Mutating a minibinder against a DUF1330 domain-containing protein

The target is a DUF1330 domain-containing protein from a Gammaproteobacteria bacterium: MSLIMVAIISIEDEDKYLEYQNKVLPMFEELGIEVLAVDDSPKPIEGEARNQRIVVLRFADEEGFYGWYESEAYKAIKPIRLKASHGEVHLLQELNLRF

The starting design is a minibinder of 81 residues: HLTPQEHAQHDALLAEAKQLLPSIRRPGDKESAAELQETIEDFEDAYFHSGSPRDARDHFFLLLMTVTLFKRKFARELAAQ

Here is the predicted structure of the unmutated complex.
Amino acid sequence: MSLIMVAIISIEDEDKYLEYQNKVLPMFEELGIEVLAVDDSPKPIEGEARNQRIVVLRFADEEGFYGWYESEAYKAIKPIRLKASHGEVHLLQELNLRF
Amino acid sequence: HLTPQEHAQHDALLAEAKQLLPSIRRPGDKESAAELQETIEDFEDAYFHSGSPRDARDHFFLLLMTVTLFKRKFARELAAQ
Repeated sequence: MSLIMVAIISIEDEDKYLEYQNKVLPMFEELGIEVLAVDDSPKPIEGEARNQRIVVLRFADEEGFYGWYESEAYKAIKPIRLKASHGEVHLLQELNLRF
Repeated sequence: HLTPQEHAQHDALLAEAKQLLPSIRRPGDKESAAELQETIEDFEDAYFHSGSPRDARDHFFLLLMTVTLFKRKFARELAAQ
């Protein structure tokens, strides 16, 4: 069952976030995690504009998500993101209504 | 194959990244400039030489994320001065 991860991140230290970014993106490539969207200035259709990065990822299943998110390799770099930014990470089920 | 729209997006991002690179000139920016240059080179290899639409798309996102971080850094640093 495919999963969608949505991250809504306020980046506070760009140099430290770049350090995190360079370490996590190779993991996505190695693990086949799809990057569906990245937008640092999402257009506010309703509500006020926010200076937040929105990231949308697709995982093939729960094993794919938790296998990455709870891996020792990711746990080692996650603190870099948390020191450089704050925000939310949500995990959703992808609806496969159009085959 | 990349669609014509994807080609246009890749071309535009590359041009933006190359225009941004000379703007990174402060002593504290040397590491950022080297990182952006390396990301541009990896993008060019994937886009022009790999023959893989998957590699070209992956490096588009990497370059986009890097360019937007540097643009935010410049805006924030100017506001802090």

The site combines a helical stretch of the target, from Glu14 to Glu29, with neighboring strands and loops. Target residues Ile11, Tyr17, Leu18, Leu25, Val35 and Val38 offer nonpolar surface, bordered by acidic side chains and Arg53. The binder meets it mainly through its third helix.

All structures and outcomes here are predicted rather than measured. Each mutant is built on and compared with the current lead, initially the starting design.

The first mutant combines T68L and F70E. Binder Thr68 hydrogen-bonds to target Asp40 and Arg53, while Phe70 rests against target Leu18. If the binder takes on this pair, its engagement will likely be impaired, so both are dropped. No reliable bound arrangement emerges. Leucine cannot make threonine's side-chain hydrogen bonds and glutamate is a poor partner for a nonpolar residue, so either could be responsible.

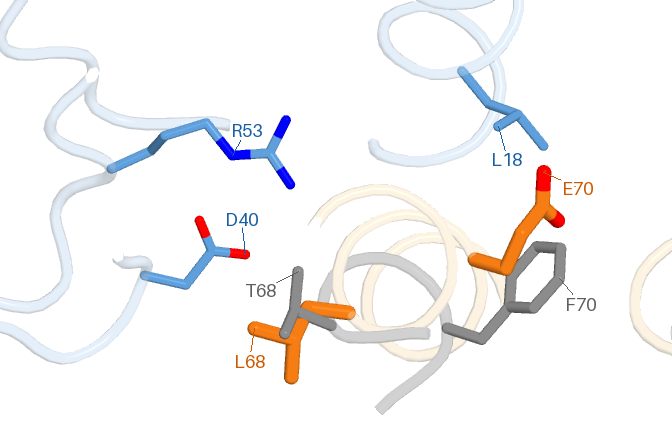
T68L and F70E overlaid on the earlier design's pose, with old side chains gray, new ones orange, and target Leu18, Asp40 and Arg53 blue. Only one of the repeated predictions is pictured each time, with dashes for its possible hydrogen bonds; some don't hold up in repeat predictions, and the text doesn't count them.

D58Y replaces a binder aspartate lying close to the like-charged target Glu29. The predicted direction for binding is upward. Tyr58 lies against Glu29, which also gains a salt bridge with binder Arg54, although binder Met65 loses touch with target Arg53. Trading charge repulsion for packing probably explains the gain. This mutant becomes the current lead.

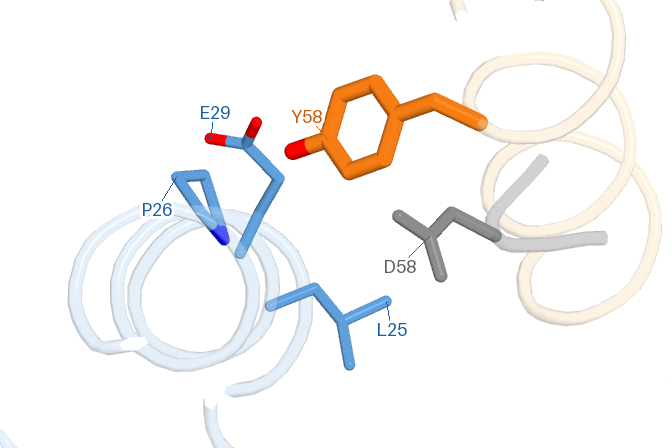
D58Y with target Leu25, Pro26 and Glu29.

The next mutant pairs S32Q with Y58V. Ser32, in the binder's second helix, hydrogen-bonds to target Asp15, and Tyr58 contacts target Glu29. Our model suggests that the pair hinders recognition, and neither is kept. Gln32 retains the bond to Asp15, but Val58 hardly reaches Glu29. Valine may be too short, though its effect cannot be separated from the glutamine's.

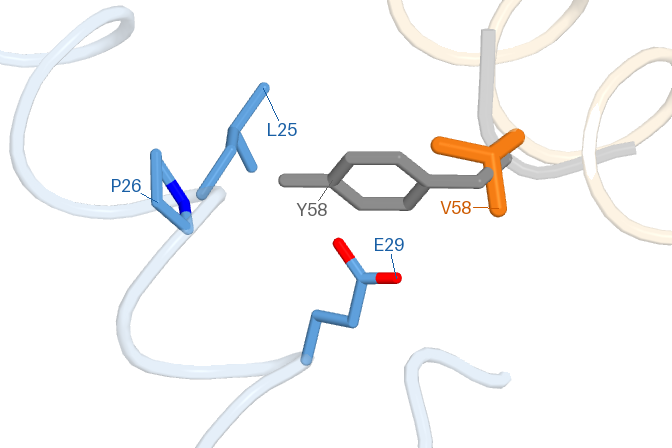
Y58V with target Leu25, Pro26 and Glu29.

R54Q removes the binder arginine that forms a salt bridge with target Glu29. With this mutation, engagement will likely be preserved. Gln54 finds no lasting partner, which suggests that the bridge adds little, as is common for charge pairs exposed to water. The current lead keeps Arg54.

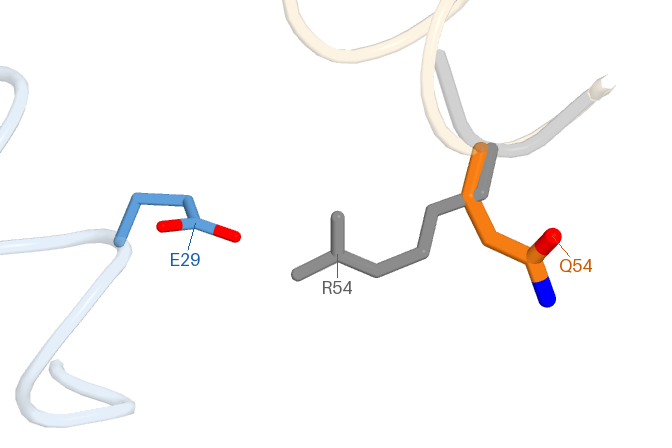
R54Q with target Glu29.

T66I alters a third-helix threonine that only grazes target Leu18, Gln21 and Asn22. Predicted binding moves neither up nor down. Ile66 settles against Leu18, but binder Asp29 now sits near the like-charged target Asp15. These effects may cancel, or both may be minor. Thr66 stays.

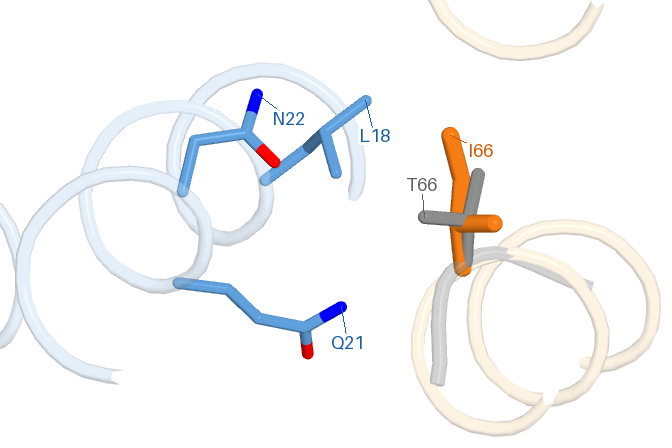
T66I with target Leu18, Gln21 and Asn22.

T66L changes the same lightly engaged threonine, this time together with R76W. Binder Arg76 forms a salt bridge with target Glu14 and a hydrogen bond to the backbone of target Glu12. The model suggests that this pair greatly hinders recognition, and it is discarded. With no dependable complex to inspect, losing the arginine's polar links is a plausible cause, but Leu66 may contribute.

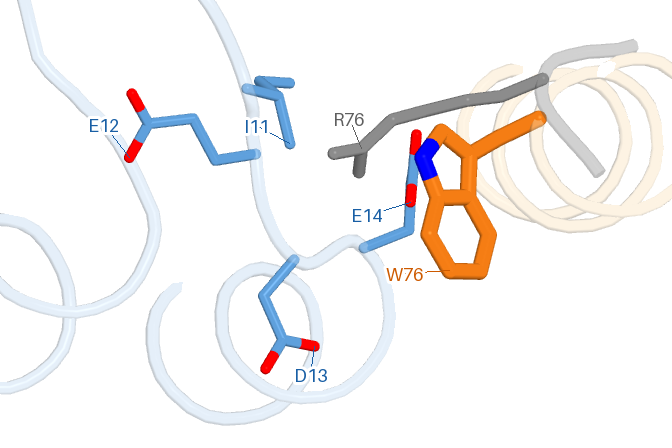
R76W overlaid on the earlier design's pose, with target Ile11, Glu12, Asp13 and Glu14.

L69Q replaces a binder leucine nestled among target Tyr17, Leu18 and Gln21. If the binder takes on this mutation, engagement will likely be severely impaired. The binder can no longer be placed with confidence. Glutamine is similar in size to leucine, so the likely problem is burying a polar amide against a largely nonpolar patch. Leu69 is retained.

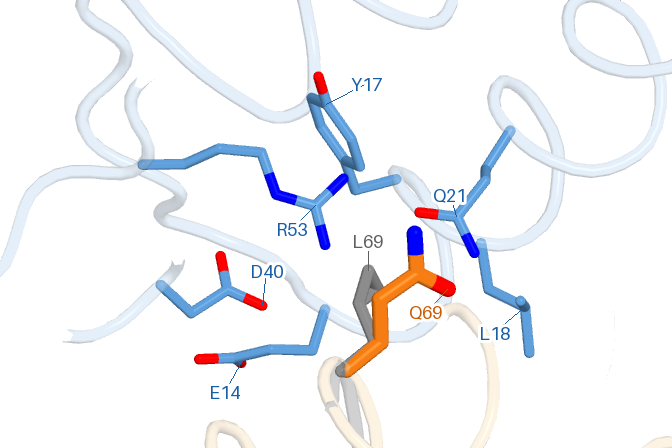
L69Q overlaid on the earlier design's pose, with target residues including Tyr17, Leu18 and Gln21.

F61L exchanges a third-helix aromatic ring that touches target Leu25 and Val35. Here the expected direction for binding is upward. Leu61 keeps both partners and also reaches target Val38, while binder Met65 regains a backbone hydrogen bond with target Arg53. The smaller side chain may let the helix seat more comfortably. F61L joins the current lead.

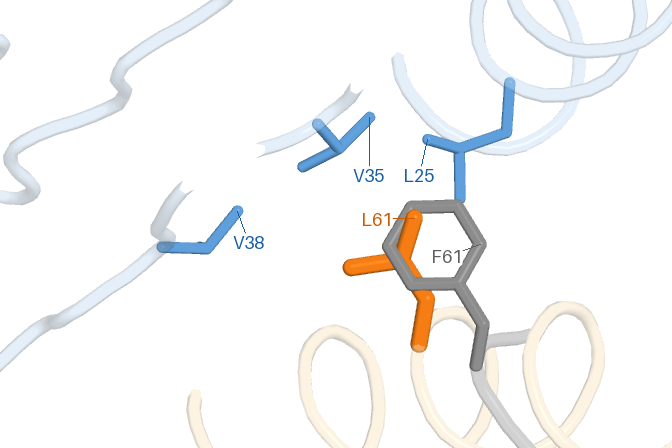
F61L with target Leu25, Val35 and Val38.

Q5A shortens a glutamine in the binder's first helix that has no persistent contact with the target. Our model suggests that it does not affect recognition. Ala5 makes no contact either, presumably lying too far from the site to matter. The mutation is not carried forward.

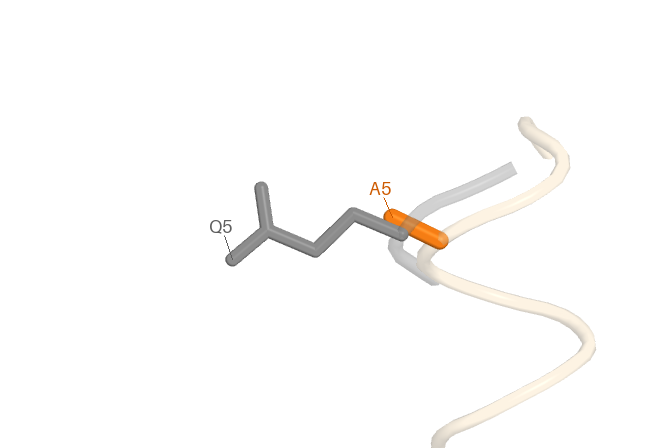
Q5A, with no target residue near enough to draw.

T68Q lengthens the binder residue that hydrogen-bonds to target Asp40 and Arg53. With glutamine here, engagement will likely be enhanced. Gln68 still lies against Asp40 and bonds to Arg53, but trades the Asp40 hydrogen bond for one to the backbone of target Val38. The longer polar side chain appears to reach a strand that threonine cannot. This mutant becomes the current lead.

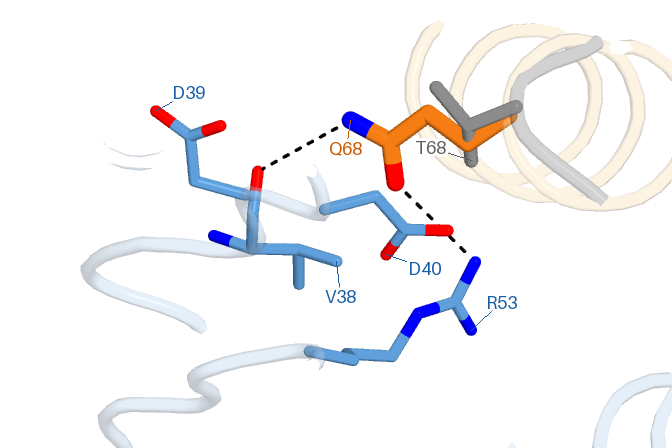
T68Q with target Val38, Asp39, Asp40 and Arg53.

R72S replaces a binder arginine that hydrogen-bonds to target Asn51 and the Ile11 backbone, while leaning on target Ile11, Glu14 and Asp40. The computed direction for binding is downward. Ser72 touches only Glu14, forming a hydrogen bond, and binder Gln68 loses its link to target Val38. Serine seems too short to span this part of the site, so Arg72 stays.

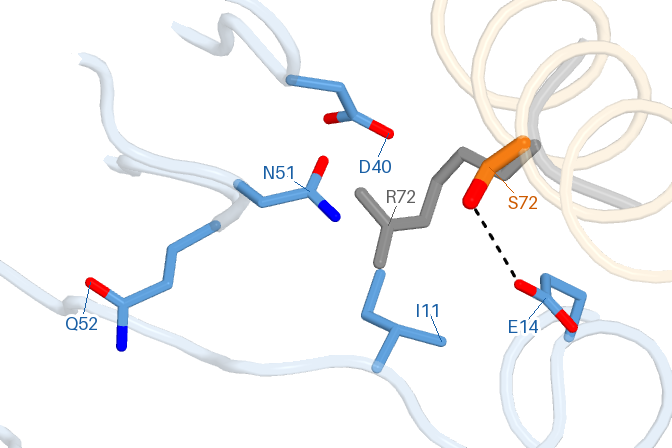
R72S with target Ile11, Glu14, Asp40, Asn51 and Gln52.

L61V and F70H come together. Binder Leu61 contacts target Leu25 and Val35, and Phe70 contacts target Leu18. The model suggests that the pair hinders recognition, and both are set aside. Val61 keeps those partners, but His70 has no stable contact, and the hydrogen bonds of binder Gln68 and Arg72 shift. Lost nonpolar cover for Leu18 is a reasonable explanation, although the smaller valine may also matter.

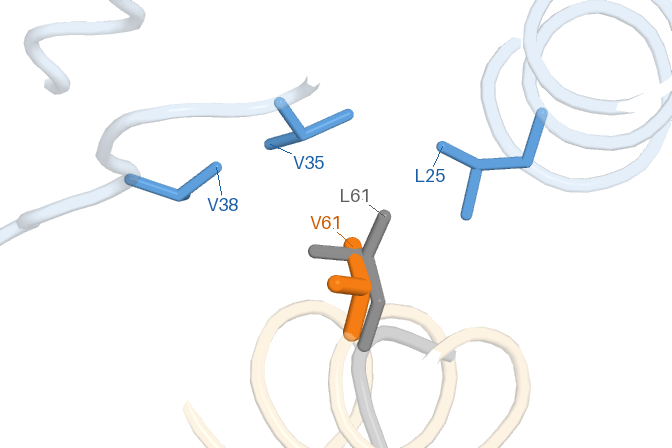
L61V with target Leu25, Val35 and Val38.

Q68H changes the binder glutamine that touches target Asp40 and bonds to target Arg53 and the Val38 backbone. If the binder takes on histidine, engagement will likely be impaired. His68 remains against Asp40 but makes neither hydrogen bond. Its rigid ring probably cannot position polar atoms as the flexible amide does. The current lead keeps Gln68.

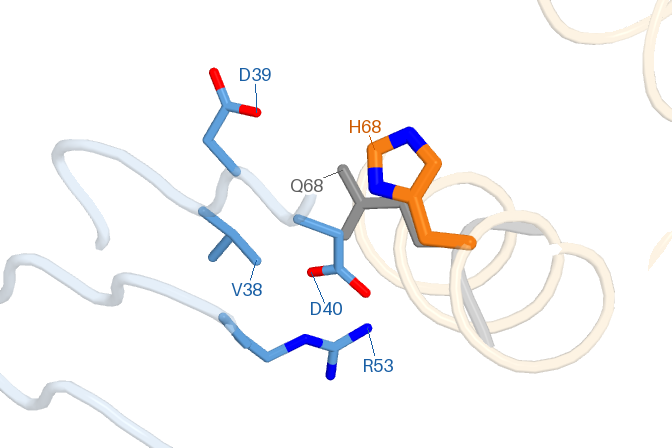
Q68H with target Val38, Asp39, Asp40 and Arg53.

Another mutant combines P27I and L62K. Pro27, in the binder's first helix, has no regular target partner, while Leu62 rests on target Leu25. Predicted binding moves upward, and both mutations enter the current lead. Ile27 stays out of contact, and Lys62 still lies against Leu25. Binder Leu69 gains contact with target Glu14 as Arg72 loses it. These contacts do not clearly explain the gain. Lysine might suit the acidic surroundings, or replacing proline might steady the binder's fold.

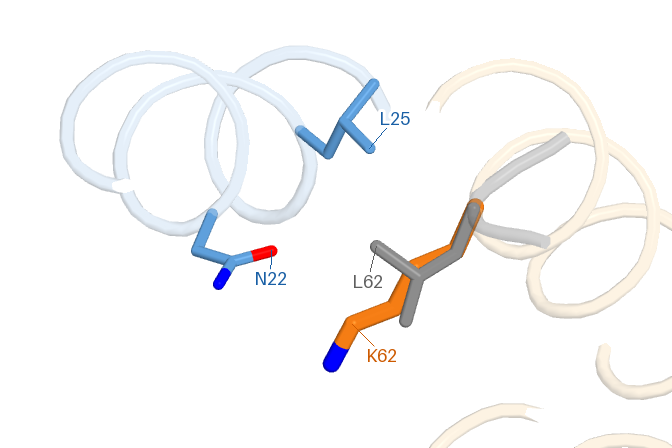
L62K with target Asn22 and Leu25.

M65Y replaces a central binder methionine that touches target Gln21, Leu25, Val38 and Arg53. Our model suggests that it hinders recognition. Tyr65 keeps the same partners and the backbone hydrogen bond with Arg53, so the contacts offer no explanation. A flexible chain may simply fit this space better than a bulky ring. Met65 is retained.

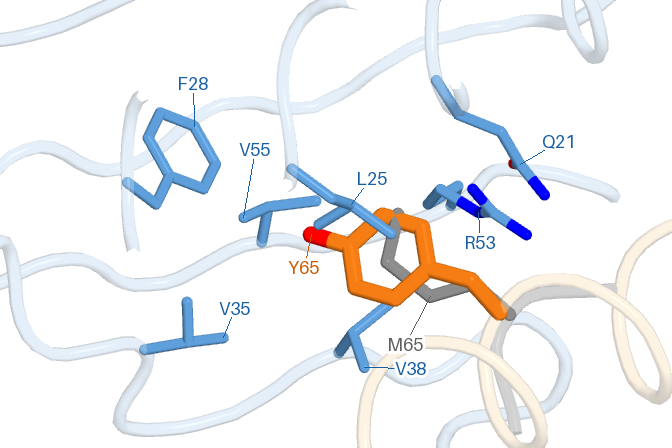
M65Y with target residues including Gln21, Leu25, Val38 and Arg53.

K71R swaps one positive side chain for another at a third-helix position without sustained target contact. With this mutation, engagement will likely be preserved. Arg71 also finds no partner, which probably explains the indifference, although binder Met65 loses its packing against target Arg53. Lys71 stays.

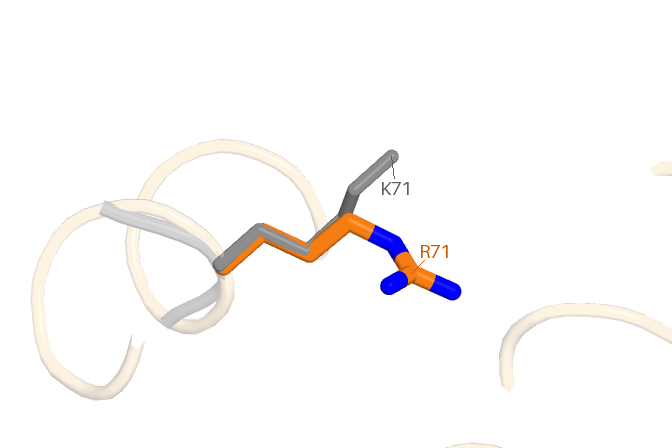
K71R, with no target residue near enough to draw.

The best design overall carries P27I, D58Y, F61L, L62K and T68Q. Its interface is confidently modelled, and its predicted binding is far better than that of the start.

Its sequence is: HLTPQEHAQHDALLAEAKQLLPSIRRIGDKESAAELQETIEDFEDAYFHSGSPRDARYHFLKLLMTVQLFKRKFARELAAQ

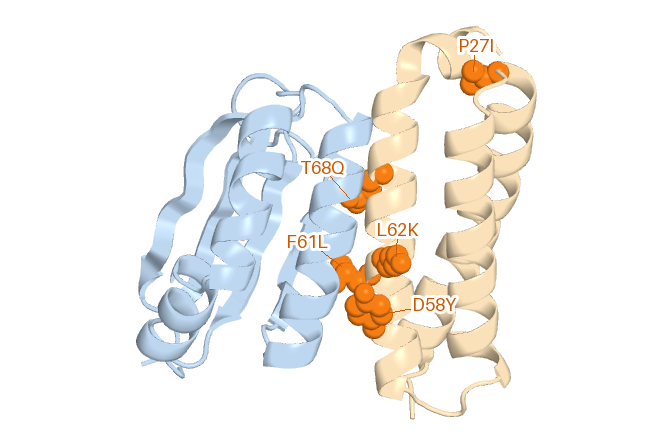
The final complex, with the target pale blue, the binder pale orange, and side chains that differ from the start as orange spheres.

Against this target, the predictions favor a helix with a nonpolar center and long polar side chains beside it. Binder Leu69 covers the patch around target Tyr17 and Leu18, while Leu61 and Met65 cover target Leu25, Val35 and Val38. Leucine is preferred to phenylalanine at binder position 61, and methionine to tyrosine at 65. Binder Gln68 and Arg72 have the reach to hydrogen-bond to the target's backbone, and Tyr58 suits the surface beside target Glu29. Keeping binder Phe70 and Arg76 and adding Ile27 and Lys62 are also favored, though only on the evidence of paired mutations. Binder positions 5, 54, 66 and 71 tolerate the single changes tried.

The predictions argue against a negative charge at binder position 58, histidine at 68, a short side chain at 72 and, most strongly among single mutations, a polar replacement for Leu69.